# Nanobody side-chain changes against a bacterial ASCH domain-containing protein

Target, a bacterial ASCH domain-containing protein: MDHGPDAMIALSIRQPYIELILRGIKKIEYRTRPTRRRERVYLYASTILADDPQSWAHLGLDPDELTRGRLVGTVEIVDCTGAPGDYQWRLARPERLAQPIRPLKRPQPMFFYPF

Starting nanobody (both chains numbered sequentially): QVKLQESGGGLVQPGESLTLSCAVSVRVFSDYTLGWYRQAPGKQREMVASIAFDGSPYYLDSVKGRFTVSRDNTKNTVKLQMNSLKPEDTAIYYCNANRFSSDSTRSYWGQGTQVTVSS

Computed backbone of the complex, before any changes:
Amino acid sequence: MDHGPDAMIALSIRQPYIELILRGIKKIEYRTRPTRRRERVYLYASTILADDPQSWAHLGLDPDELTRGRLVGTVEIVDCTGAPGDYQWRLARPERLAQPIRPLKRPQPMFFYPF
Amino acid sequence: QVKLQESGGGLVQPGESLTLSCAVSVRVFSDYTLGWYRQAPGKQREMVASIAFDGSPYYLDSVKGRFTVSRDNTKNTVKLQMNSLKPEDTAIYYCNANRFSSDSTRSYWGQGTQVTVSS
Repeated sequence: MDHGPDAMIALSIRQPYIELILRGIKKIEYRTRPTRRRERVYLYASTILADDPQSWAHLGLDPDELTRGRLVGTVEIVDCTGAPGDYQWRLARPERLAQPIRPLKRPQPMFFYPF
Repeated sequence: QVKLQESGGGLVQPGESLTLSCAVSVRVFSDYTLGWYRQAPGKQREMVASIAFDGSPYYLDSVKGRFTVSRDNTKNTVKLQMNSLKPEDTAIYYCNANRFSSDSTRSYWGQGTQVTVSS
């Protein structure tokens, strides 16, 4: 059995948005699809970078300075509001992992079980 | 219908000031990061100033200390105060509003307003 009932799922997000979440700056993840999840999830940093010059400029970081392809933190999904094509996934209590963790299973574009 | 409307551009002498303003008709303005970009003929568009949804500003190095970006979440406006203008500041200035995400980015641009600083 690959997943128990208590297994923590990962949410795949592009940098620098995970770093903004971990700093407490970004509190809403905008998605085209809703979620019914109300739980703590791993934050998996996608290997694909966001094309977002404003967010990169505000961080003052080179893209090479942020971890990609690893689990880097956790966050709680506490609410989901919106309408078809425009959903707001509200996030709370971000926590940075002490060390980035390599997932044991193949990452997926949105949710996946990393272990 | 989303609209961004710039105003305040014009022709000025070196050392003078201009204030650019942009009215932004998005549903939840406070969720957006606002920016001012400029493009001179034959050059790439560059970000001049940006103000995040939490009010934190960013400036291009060449305008720091001369330009100030601000936002008013009750009037849904973003402003750029441009002091000590130089001929090198001559460009079309564009207002920009972005709500970035991994798969649901909303990005809007104004039509631009010309700023010309005579040499």

All structures and binding effects here were computed, and would need confirmation by experiment.

## CDR3 and neighbouring positions

The first mutant changed binder alanine 52 to threonine and arginine 99 to histidine. Ala52, in CDR2, lay against target His58, while Arg99, in CDR3, rested on target Tyr30 and formed a salt bridge with target Asp86. The pair was predicted to be a large loss for binding. No reliable binding arrangement emerged. Crowding at His58 or loss of the positive charge could have been responsible, but the effects were not separable.

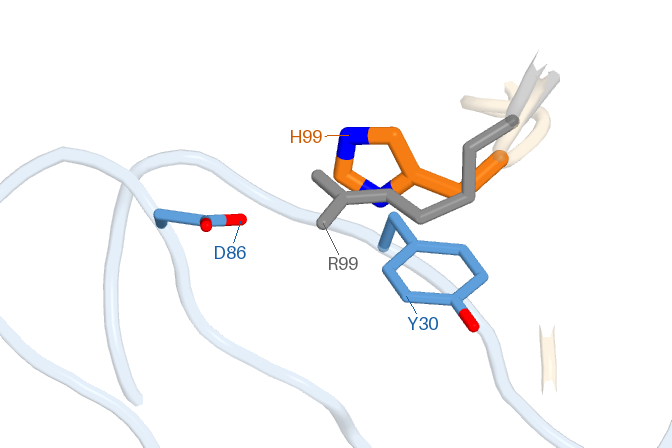
Arginine 99 to histidine beside target Tyr30 and Asp86, with the old side chain gray, the new one orange and target residues blue. In every panel, a dashed line is a polar contact in that particular model; the discussion ignores those that don't recur across predictions.

Binder asparagine 98, which hydrogen-bonded to target Gln54, was changed to lysine. The computed reading was a probable loss in affinity. The model could not place this mutant with certainty, so any explanation was tentative: a long, charged side chain may have been poorly accommodated beside Gln54.

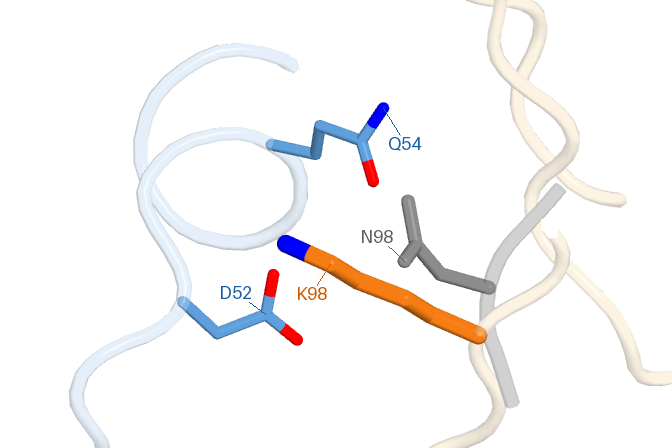
Asparagine 98 to lysine, with target Asp52 and Gln54.

Binder serine 101 to glycine removed a hydroxyl from a residue hydrogen-bonded to the backbone of target Tyr30. With this change, the target was expected to be held about equally tightly. The glycine backbone bonded to target Lys26 instead, and binder Phe100 reached target Ile25, while binder Asn96 lost its bond to target Gln54. Gains and losses apparently balanced, and the starting design remained the incumbent.

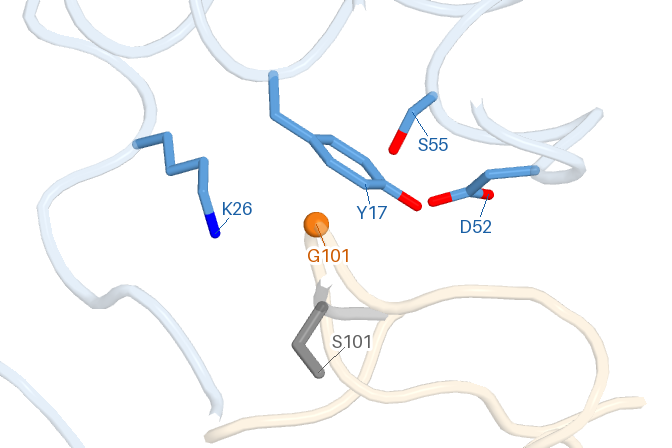
Serine 101 to glycine, with target Tyr17, Lys26, Asp52 and Ser55, the old binder being superimposed on the new pose.

Binder asparagine 98, the hydrogen-bond partner of target Gln54, was next changed to phenylalanine. This was modelled as a gain for binding, and the mutant became the incumbent. The ring lay against target Asp52 and Gln54, and binder Phe100 exchanged target Asp52 for Arg14. A broad, uncharged ring probably covered this surface better than either the small amide or lysine.

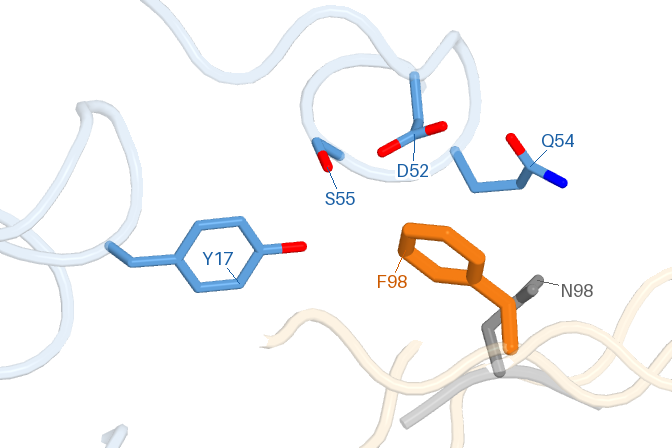
Asparagine 98 to phenylalanine, with target Tyr17, Asp52, Gln54 and Ser55.

Binder threonine 33 to aspartate was combined with serine 102 to aspartate. In the incumbent, Thr33 of CDR1 only grazed target His58, and Ser102 hydrogen-bonded to target Glu29 and Arg31. The prediction pointed to a large drop in affinity. The complex had no dependable geometry. Repulsion between the new Asp102 and target Glu29 was plausible, although Asp33 could also have contributed.

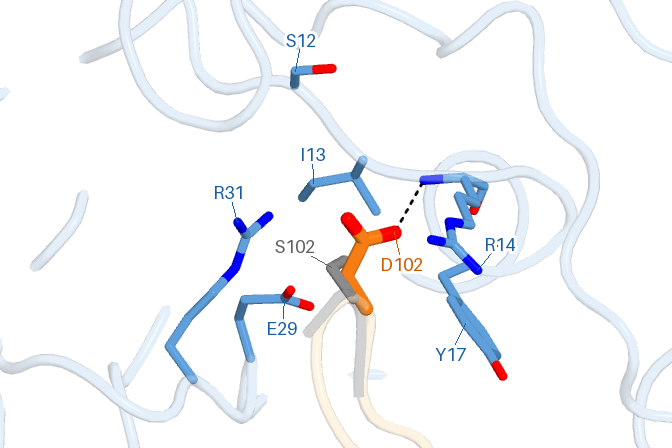
Serine 102 to aspartate, with target Ser12, Ile13, Arg14, Tyr17, Glu29 and Arg31.

Binder serine 101 to glycine was then tested alongside Phe98. Here the serine both lay against target Tyr30 and bonded to its backbone. The mutant was expected to hold the target more weakly than the incumbent. Glycine kept only marginal contact with Tyr30, and framework Met47 of the binder lost target Pro53 and Gln54. The earlier bond to target Lys26 did not appear, suggesting that the cost of removing this serine depended on how the surrounding loop could compensate.

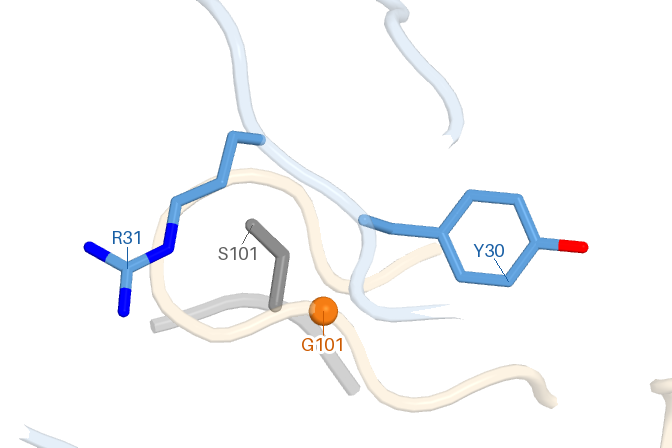
Serine 101 to glycine, with target Tyr30 and Arg31.

## CDR2 and the far side of CDR3

Binder aspartate 54 to tyrosine was paired with serine 104 to asparagine. Asp54, in CDR2, lay against target Ile25, and Ser104, in CDR3, just brushed target Thr32. Together they were predicted to be a large gain for binding, and both joined Phe98 in the incumbent.

Tyr54 contacted target Leu20, Ile25, His58 and Leu59 and hydrogen-bonded to the backbone of target Ser55. Asn104 rested on target Arg31 and Thr32 and bonded to the Arg31 backbone and to target Asp86. An aromatic ring probably suited the largely hydrophobic patch better than a carboxylate, while the amide reached further than serine, but neither could be credited alone. The gain came despite binder Ser102 losing its bonds to target Glu29 and Arg31, and binder Arg106 its salt bridge to target Asp86.

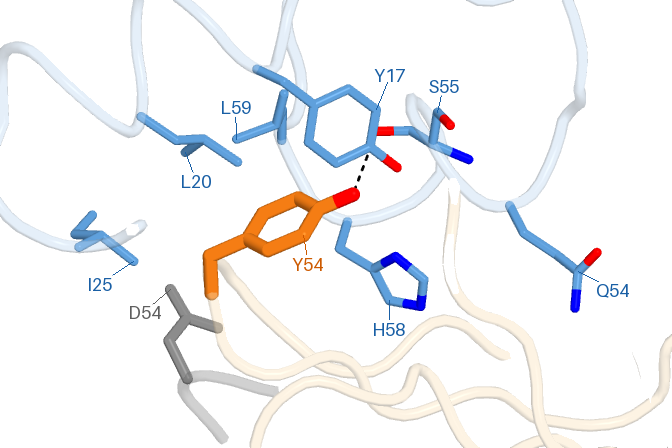
Aspartate 54 to tyrosine, with target Tyr17, Leu20, Ile25, Gln54, Ser55, His58 and Leu59.

Binder aspartate 103 was changed to histidine. The aspartate sat against target Arg31 and Thr32, hydrogen-bonding to both the backbone and side chain of Thr32. The computed verdict was a probable steep loss in affinity. Histidine touched and bonded to Arg31 but gave up Thr32. A compact carboxylate seemingly fitted the threonine's donor groups better, and its charge may also have complemented the arginine.

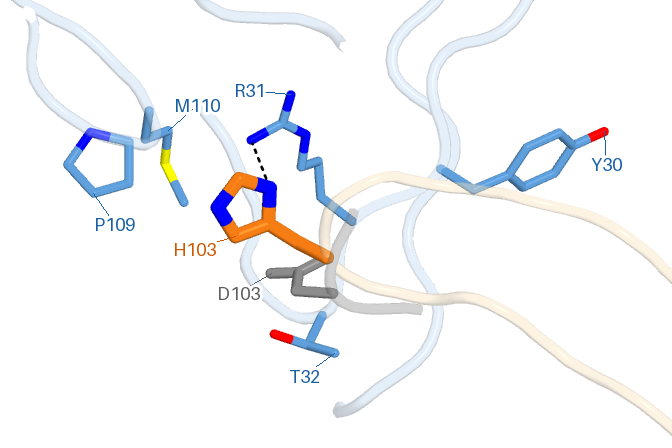
Aspartate 103 to histidine, with target Tyr30, Arg31, Thr32, Pro109 and Met110.

Binder serine 56, whose backbone hydrogen-bonded to that of target His58, was changed to glycine. A weaker hold on the target was predicted. The backbone bond survived and another formed to His58, although binder Ser50 no longer lay against that residue. These contacts did not clearly explain the loss; added CDR2 flexibility was one possibility.

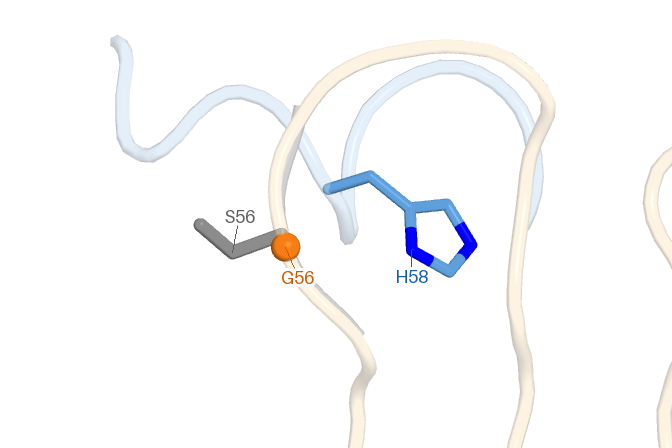
Serine 56 to glycine, with target His58.

Binder tyrosine 54 to tryptophan enlarged the ring that contacted target Leu20, Ile25, His58 and Leu59 and bonded to the Ser55 backbone. This was modelled as a loss for binding. Tryptophan kept Leu20, Ile25 and His58 but neither Leu59 nor the hydrogen bond, and binder Phe98 lost target Gln54. The site appeared to reward tyrosine's shape and hydroxyl more than aromatic bulk alone.

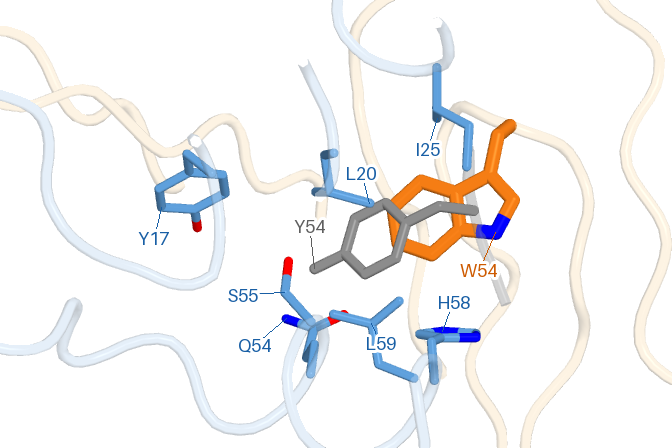
Tyrosine 54 to tryptophan, with target Tyr17, Leu20, Ile25, Gln54, Ser55, His58 and Leu59.

## Around target Asp86 and His58

Binder arginine 99, lying on target Tyr30 and salt-bridged to target Asp86, was changed to serine. The estimate was that affinity probably fell sharply. Serine still touched Tyr30, but the salt bridge was gone, as were the contacts of binder Phe53 with target Lys26 and binder Phe100 with target Arg14. A long, positive side chain reaching Asp86 therefore seemed important, consistent with the earlier mutant containing His99.

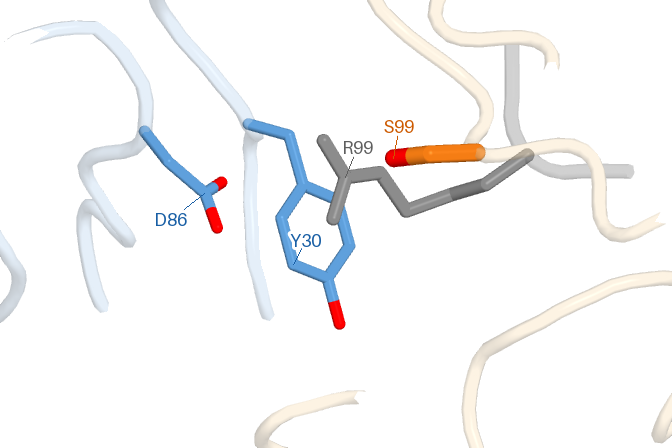
Arginine 99 to serine, with target Tyr30 and Asp86.

Binder isoleucine 51, a CDR2 residue at the very edge of contact with target His58, was changed to leucine. The target was expected to be held about as tightly as before, and the incumbent was kept. Leucine was equally peripheral, which probably explained the tolerance. Binder Tyr54 gained packing and a hydrogen bond with target Tyr17, without evident benefit.

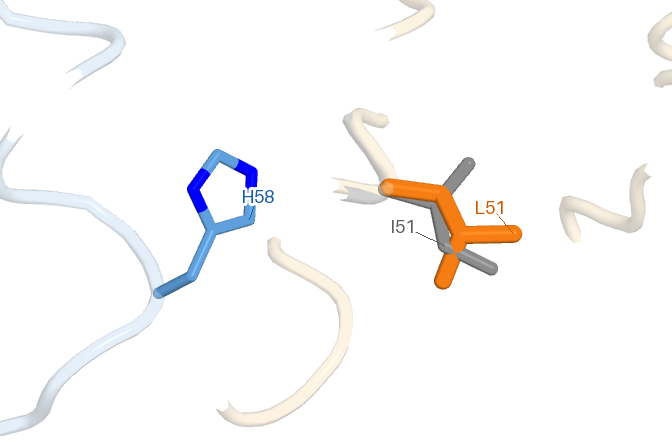
Isoleucine 51 to leucine, with target His58.

Binder arginine 27, in CDR1, was changed to histidine. It had formed a salt bridge with target Asp86 in the starting design, but in the incumbent it only skimmed target Gly82 and Gln88. The change was predicted to be essentially neutral for binding and was not adopted. Histidine made faint contact with Gln88. Unlike Arg99, this arginine apparently had little left to lose.

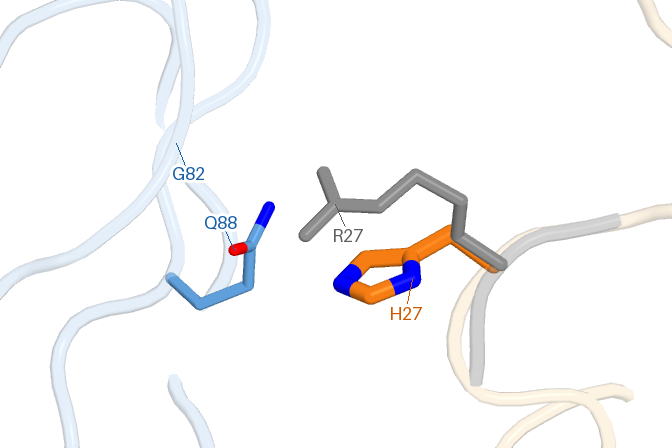
Arginine 27 to histidine, with target Gly82 and Gln88.

## Contacts along the target's helix and Thr32 loop

Binder alanine 52 to valine was combined with aspartate 103 to glutamate. Ala52 lay against target His58, and Asp103 contacted target Arg31 and bonded to Thr32. The computed result was a probable large loss in affinity. No trustworthy arrangement was found. Branching at position 52 may have crowded His58, as proposed for threonine, or the longer acid may have overshot Thr32; neither change was tested alone.

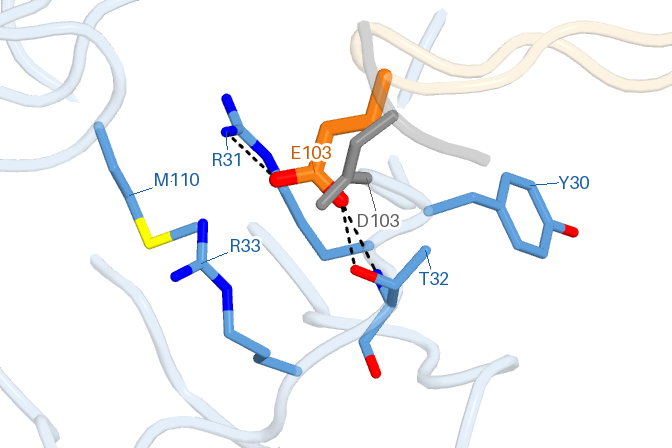
Aspartate 103 to glutamate, with target Tyr30, Arg31, Thr32, Arg33 and Met110.

Binder serine 50 to histidine was paired with tyrosine 54 to glutamine. Ser50 touched and hydrogen-bonded to target His58, while Tyr54 covered the patch around target Leu20, Ile25 and Leu59. The mutant was expected to hold the target far more weakly. Its placement remained uncertain. Histidine may have been too bulky beside His58, and glutamine lacked the ring's hydrophobic surface, so either could have contributed.

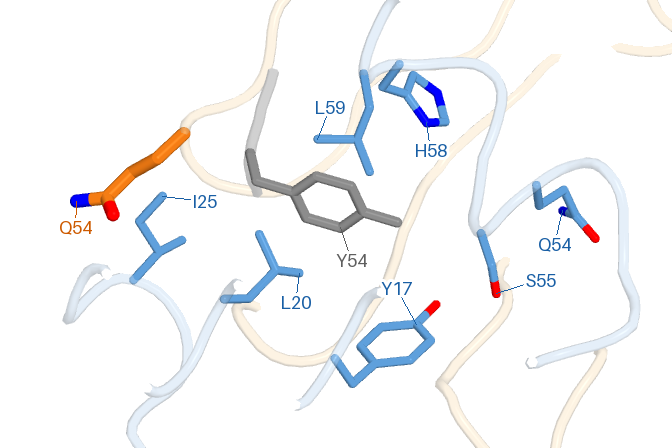
Tyrosine 54 to glutamine, superimposed on the incumbent's pose, with target Tyr17, Leu20, Ile25, Gln54, Ser55, His58 and Leu59.

Binder tyrosine 58 to serine accompanied aspartate 103 to serine. Tyr58, in CDR2, rested on target Ala57, and Asp103 engaged target Arg31 and Thr32. The pair was modelled as a large loss for binding. Neither serine stayed in contact with the target, and binder Tyr54 lost target Leu20. Both replacements were probably too short to reach their partners, although their shares of the loss were unresolved.

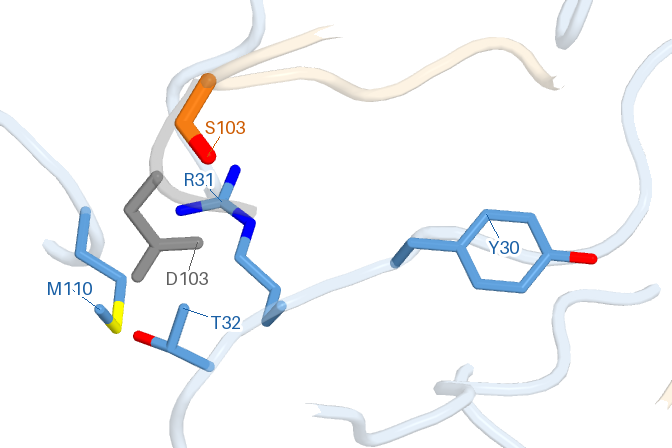
Aspartate 103 to serine, with target Tyr30, Arg31, Thr32 and Met110.

## The resulting complex

The best design carried aspartate 54 to tyrosine, asparagine 98 to phenylalanine and serine 104 to asparagine. It was predicted to bind far better than the starting nanobody, and its interface was modelled with confidence.

Final sequence: QVKLQESGGGLVQPGESLTLSCAVSVRVFSDYTLGWYRQAPGKQREMVASIAFYGSPYYLDSVKGRFTVSRDNTKNTVKLQMNSLKPEDTAIYYCNAFRFSSDNTRSYWGQGTQVTVSS

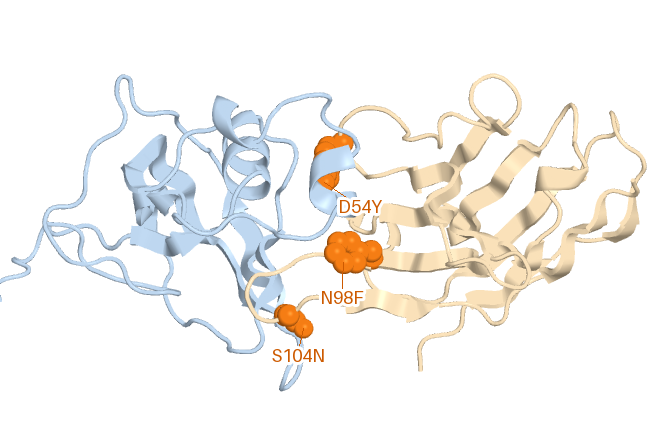
The whole final complex, with the target pale blue, the binder pale orange and side chains differing from the start as orange spheres.

## What the target wanted from a binder

The predictions favored aromatic side chains on the target surface spanning Leu20, Ile25 and Asp52 to Leu59. Phenylalanine at binder position 98 suited target Asp52 and Gln54. At binder position 54, tyrosine combined hydrophobic packing with a backbone hydrogen bond and outperformed tryptophan. Small residues at binder positions 50 and 52 beside target His58, and Tyr58 against target Ala57, were also retained, although the evidence came only from paired changes.

Around target Tyr30 to Thr32 and Asp86, the predictions favored precisely placed polar groups: binder Arg99 for the salt bridge, Asp103 for the bonds to Thr32 and Ser101 for the Tyr30 backbone. Binder Asn104 added hydrogen bonds there, but its benefit was shown only together with Tyr54.

The models disfavored lysine at binder position 98, glycine at 56, glycine at 101 once Phe98 was present, and the tested replacements of Arg99 and Asp103. Aspartates at 33 and 102 were unfavorable as a pair. Peripheral binder positions 27 and 51 tolerated the changes tried but offered no predicted gain.